User: The target is a Streptomyces acyl carrier protein: MTTDPTAMRILAEITAMLVQTVGDEFLLAEEVTFDTTFNEDLALESIEFVALAELLRQRYGAAADLISFLAEKDMEEILALTVGDLVAHISGTPVSAPAA

The starting antibody Fv, numbered sequentially along each chain, is: VH: QVQLLESGGKLVKPGGSLRLSCAASGFTDSPRAMIWIRQAPGKGLEWISYISKTGDTTIYADSLMGRFTISRDNAKNSLYLQMNSLRTEDTAVYYCARQEVYINDEGALAFPLEHWGQGTLVTVSS VL: DIVMTQSPLSLPVTPGEPASISCRSSQSLLFMGGNDLLEWYLQKPGQSPQLLIYLASNRFSGVPDRFSGSGSGTDFTLKISRVEAEDAGVYYCMQSVQIQNTFGGGTKVEIK

Where does it sit?

Advisor: Heavy-chain CDR-H3 rests on the target's hydrophobic I67, L70, M75 and I78, while CDR-H1 and CDR-H2 meet the largely charged stretch from A71 to E77. The light chain reaches target F38, N39, S46 and L79. Nothing here is measured; every structure and effect on binding is a model's prediction.

User: With this design as the template, would heavy-chain Y to M at position 50 and F to N at position 111 mature affinity?

Advisor: No, predicted affinity erodes sharply. In CDR-H3, F111 lies against target M75 and I78; in CDR-H2, Y50 grazes D74 through E76. The variant has no reliable pose. Polar asparagine probably suits that greasy patch poorly, but the replacements cannot be separated.

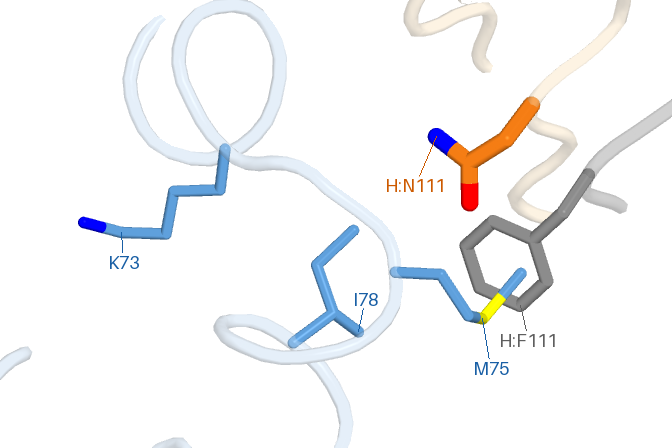
Heavy-chain F to N at position 111 near target K73, M75 and I78, with the old side chain gray, the new orange and the target blue. Only one of the repeated predictions is pictured each time, with dashes for its possible hydrogen bonds; the text counts only contacts that most of the models share.

User: Characterise the effect of heavy-chain V to D at position 101.

Advisor: Very unfavourable: predicted binding suffers badly. This CDR-H3 valine skims target L70, K73 and I78, and with aspartate the model cannot place the antibody confidently. Burying a charge beside hydrophobic residues is a likely cost.

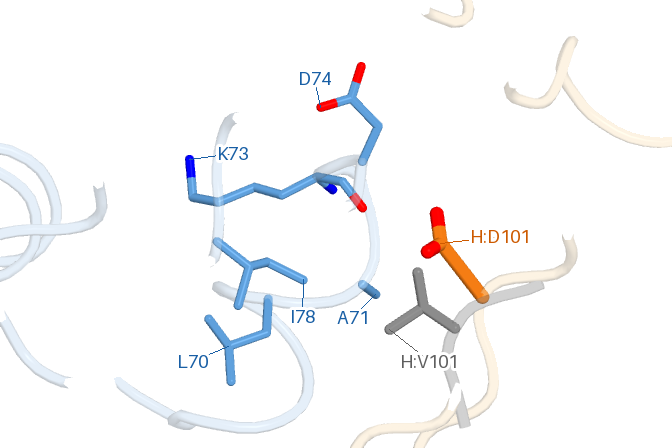
Heavy-chain V to D at position 101, with target L70, K73 and I78.

User: With heavy-chain I to V at position 103 and light-chain F to L at position 31, does it bind more tightly than the template?

Advisor: Yes, it is predicted to, and it becomes the template. The smaller V103 in CDR-H3 keeps target I67 and L70 and adds A71, while heavy-chain Q99 gains M75. In CDR-L1, leucine only brushes L79, where phenylalanine packs. CDR-H3 may settle closer, though either replacement could be responsible.

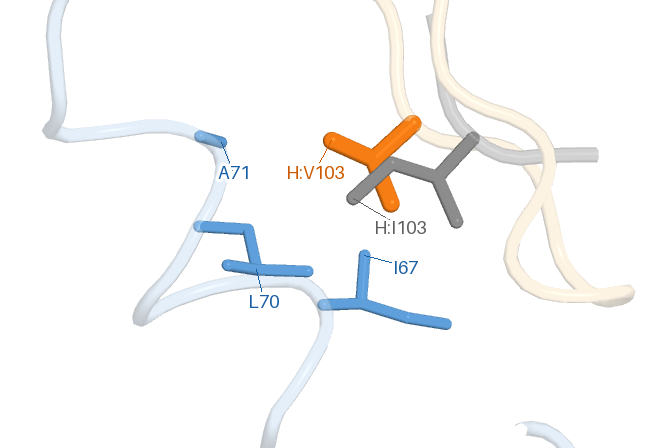
Heavy-chain I to V at position 103, with target I67, L70 and A71.

User: Would heavy-chain V to P at position 101 be a step backward?

Advisor: Yes, predicted binding worsens greatly. Valine now rests against target D74, whereas proline leaves no dependable pose. Its rigid ring and missing backbone NH may distort CDR-H3.

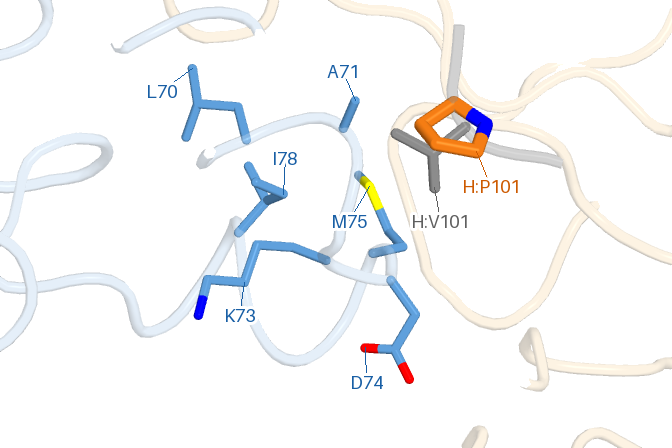
Heavy-chain V to P at position 101, with target L70, D74 and I78.

User: Can heavy-chain D to V at position 105 out-bind the template?

Advisor: Yes, in the prediction it can, so it is carried forward. In CDR-H3, aspartate grazes target I67; valine grazes both I67 and V50. Removing a charge beside these nonpolar residues plausibly helps, even though heavy-chain K53 loses its salt bridge to target E77.

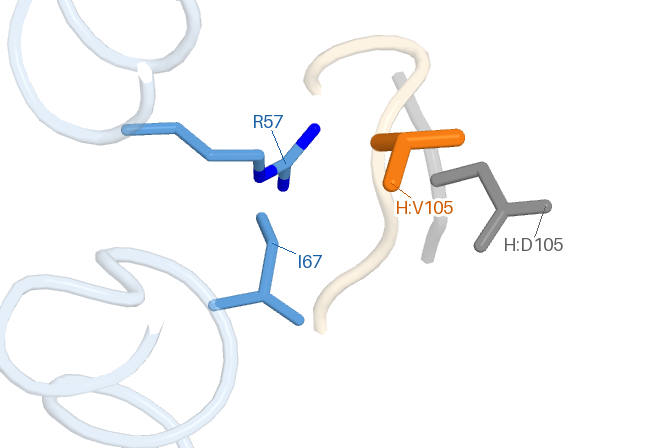
Heavy-chain D to V at position 105, with target R57 and I67.

User: Would heavy-chain G to F at position 107 and light-chain I to V at position 99 mature affinity?

Advisor: Yes, predicted affinity rises greatly, and both enter the template. The CDR-H3 glycine hardly reaches target F49 and V50, but phenylalanine nestles among F49, V50, A53, L66, I67 and L70. In CDR-L3, valine keeps M75 and E76 and releases L79. Heavy-chain Y50 gains a hydrogen bond to the E76 backbone, while heavy-chain L109 leaves I78. Filling the hydrophobic hollow is the likeliest explanation, although this pair cannot establish it.

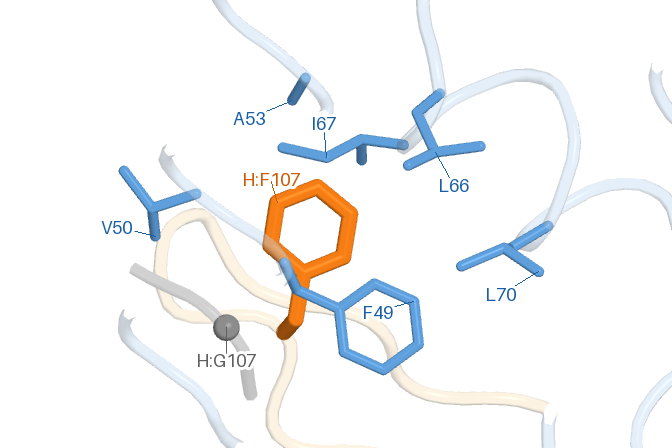
Heavy-chain G to F at position 107, with target F49, V50, A53, L66, I67 and L70.

User: Characterise heavy-chain R to S at position 32 with V to L at position 101.

Advisor: Neutral: predicted binding is about the same, so the template stays. In CDR-H1, serine loses arginine's hydrogen bonds to the target backbone at A71 and K73, and heavy-chain A33 loses D74. Leucine packs against A71 and I78, which valine only skims, perhaps compensating.

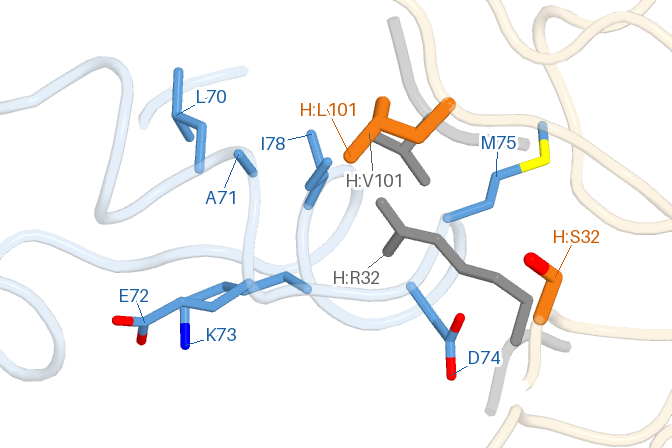
Heavy-chain R to S at position 32 and V to L at position 101, with target A71, K73 and I78.

User: Does light-chain G to A at position 33 with V to I at position 99 bind more tightly?

Advisor: No, predicted binding is weaker. Alanine keeps the CDR-L1 backbone hydrogen bond to target L44, and isoleucine regains L79. However, the bonds from light-chain M32 to N39 and heavy-chain Y50 to the E76 backbone disappear. Added bulk at either position may shift the fit.

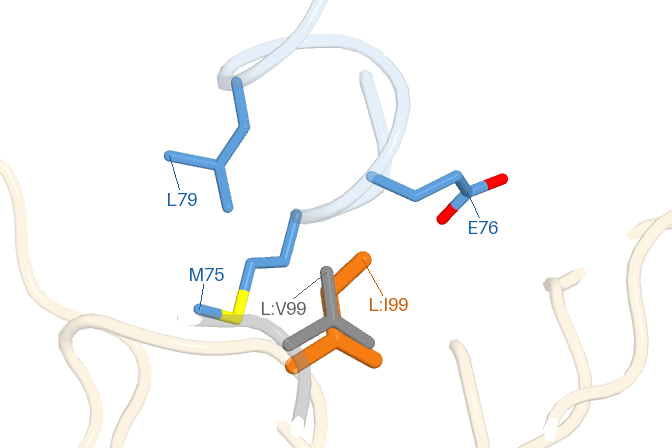
Light-chain V to I at position 99, with target M75, E76 and L79.

User: Would heavy-chain V to I at position 101 with light-chain G to Y at position 33 be a step backward?

Advisor: Yes, modelled binding worsens. Isoleucine packs against target D74 and I78. Tyrosine reaches F49 but gives up glycine's backbone bond to L44, and neighbouring light-chain M32 loses F38. CDR-L1 may have little room here, though isoleucine could share the blame.

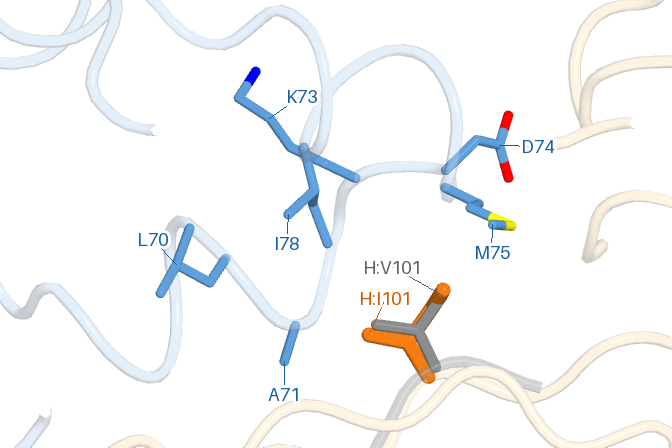
Heavy-chain V to I at position 101, with target L70, D74 and I78.

User: Can heavy-chain V to E at position 101 with light-chain M to Y at position 32 out-bind the template?

Advisor: No, it is predicted to fall far short. Glutamate meets target A71, and heavy-chain R32 loses its backbone partners. Tyrosine keeps most of methionine's packing but loses F38 and the hydrogen bond to N39. The result echoes aspartate at 101, although tyrosine may also contribute.

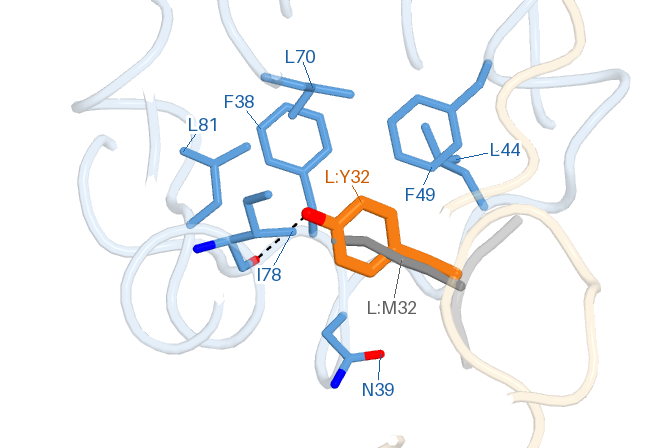
Light-chain M to Y at position 32, with target F38, N39, F49 and I78.

User: Would heavy-chain A to M at position 33 and T to Y at position 57 mature affinity?

Advisor: No, predicted affinity stays roughly flat, and neither is kept. Methionine in CDR-H1 adds target M75 but loses alanine's backbone bond to D74, while tyrosine in CDR-H2 lies against E76 as threonine does. Heavy-chain Q99 and light-chain V99 both lose M75, suggesting that contacts are merely traded.

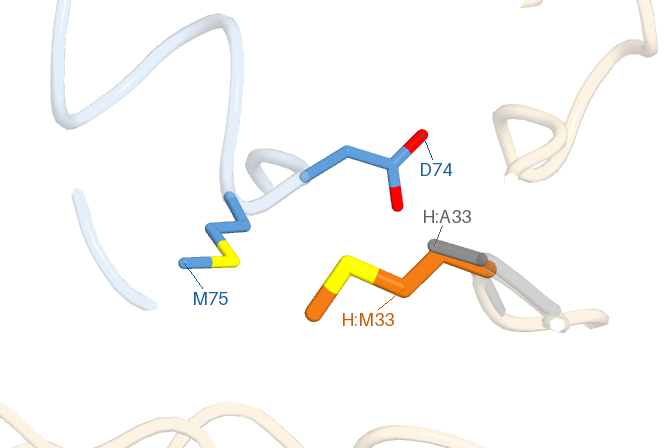
Heavy-chain A to M at position 33, with target D74 and M75.

User: Characterise heavy-chain R to K at position 32 with V to N at position 101.

Advisor: Unfavourable: predicted binding suffers. Lysine makes no lasting contact in place of arginine's bonds, and heavy-chain A33 loses target D74. Asparagine hydrogen-bonds to the L70 and K73 backbone, but that may not repay burying a polar group where valine sits.

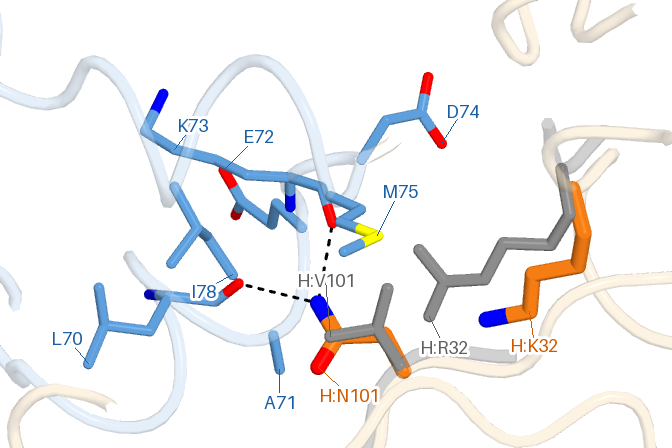
Heavy-chain R to K at position 32 and V to N at position 101, with target L70, A71 and K73.

User: Does heavy-chain E to K at position 106 bind more tightly?

Advisor: No, predicted binding is essentially unchanged, so the template stands. Both residues hydrogen-bond to target S46 through the CDR-H3 backbone, which probably explains why reversing the charge matters little.

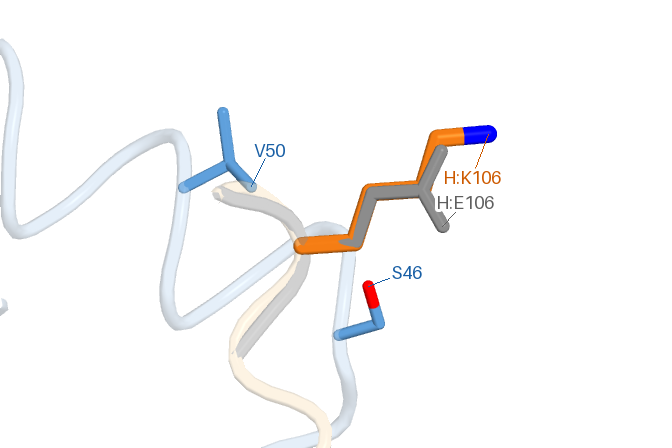
Heavy-chain E to K at position 106, with target S46 and V50.

User: Would heavy-chain Y to P at position 50 with light-chain G to V at position 34 be a step backward?

Advisor: Yes, a large one in the model. Proline loses tyrosine's packing and hydrogen bonds with target E76. In CDR-L1, valine loses glycine's light touch on L44 and E45, and light-chain M32 slips from I78. Either replacement could distort its loop.

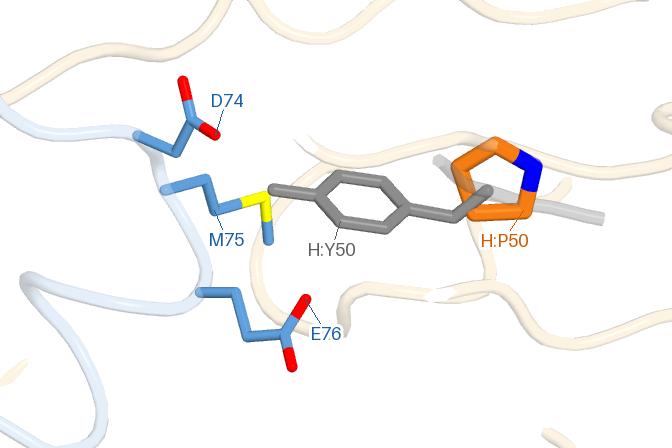
Heavy-chain Y to P at position 50, with target D74, M75 and E76.

User: Can heavy-chain N to P at position 104 with F to N at position 111 out-bind the template?

Advisor: No, predicted binding falls far short. N104 only brushes target I67, while F111 covers M75 and I78, and the variant has no trustworthy pose. Asparagine at 111 again accompanies a steep drop, though proline may also disturb CDR-H3.

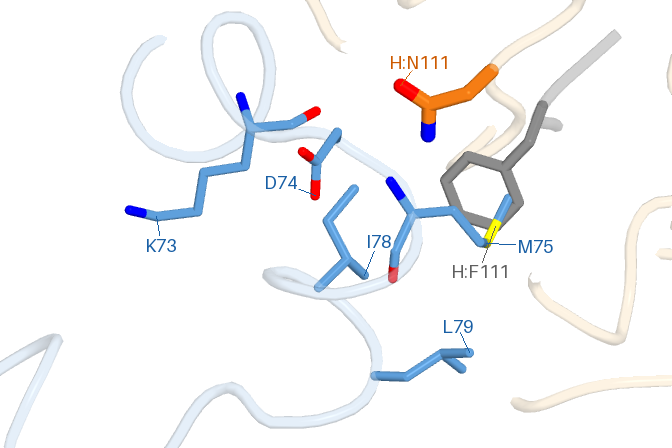
Heavy-chain F to N at position 111, with target M75, I78 and L79.

User: Would heavy-chain R to V at position 32 mature affinity?

Advisor: No, predicted affinity stays about flat, and it is not kept. Valine merely grazes target D74, giving up the bonds to A71 and K73, while heavy-chain F111 gains L79. Arginine's bonds appear dispensable.

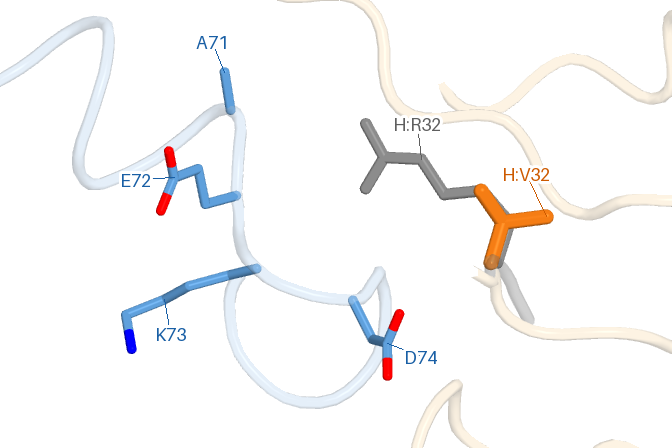
Heavy-chain R to V at position 32, with target A71, K73 and D74.

User: Which design is best overall, and what does this target want?

Advisor: The round six template, confidently modelled and predicted to bind far better than the start: VH: QVQLLESGGKLVKPGGSLRLSCAASGFTDSPRAMIWIRQAPGKGLEWISYISKTGDTTIYADSLMGRFTISRDNAKNSLYLQMNSLRTEDTAVYYCARQEVYVNVEFALAFPLEHWGQGTLVTVSS VL: DIVMTQSPLSLPVTPGEPASISCRSSQSLLLMGGNDLLEWYLQKPGQSPQLLIYLASNRFSGVPDRFSGSGSGTDFTLKISRVEAEDAGVYYCMQSVQVQNTFGGGTKVEIK

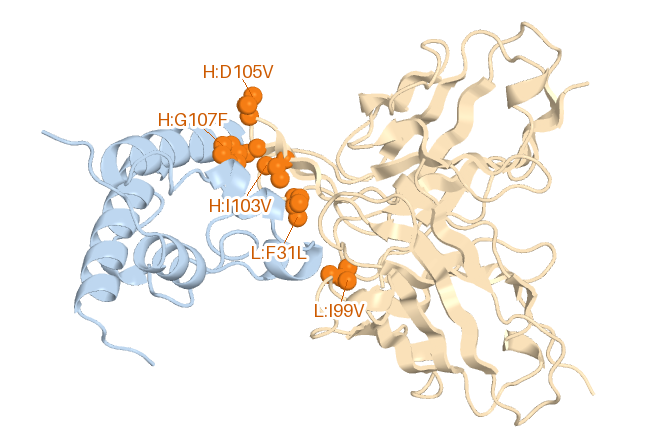
The whole final complex, target pale blue and binder pale orange, with side chains that differ from the start as orange spheres.

The predictions favor a hydrophobic CDR-H3: an aromatic at heavy-chain 107 among target F49, V50, L66 and L70, valines at 103 and 105 beside I67, and phenylalanine at 111 over M75 and I78. Around it, they favor heavy-chain Y50 bonding to E76, flexible light-chain M32 near F38 and N39, and small residues at light-chain 33, 34 and 99. Most of this evidence comes from paired replacements.

Heavy-chain 101 is best kept aliphatic, avoiding acids and proline, and variants that remove the aromatic at heavy-chain 50 or 111 fare badly. Heavy-chain 32 and 106 look tolerant, with little predicted gain from the replacements tried.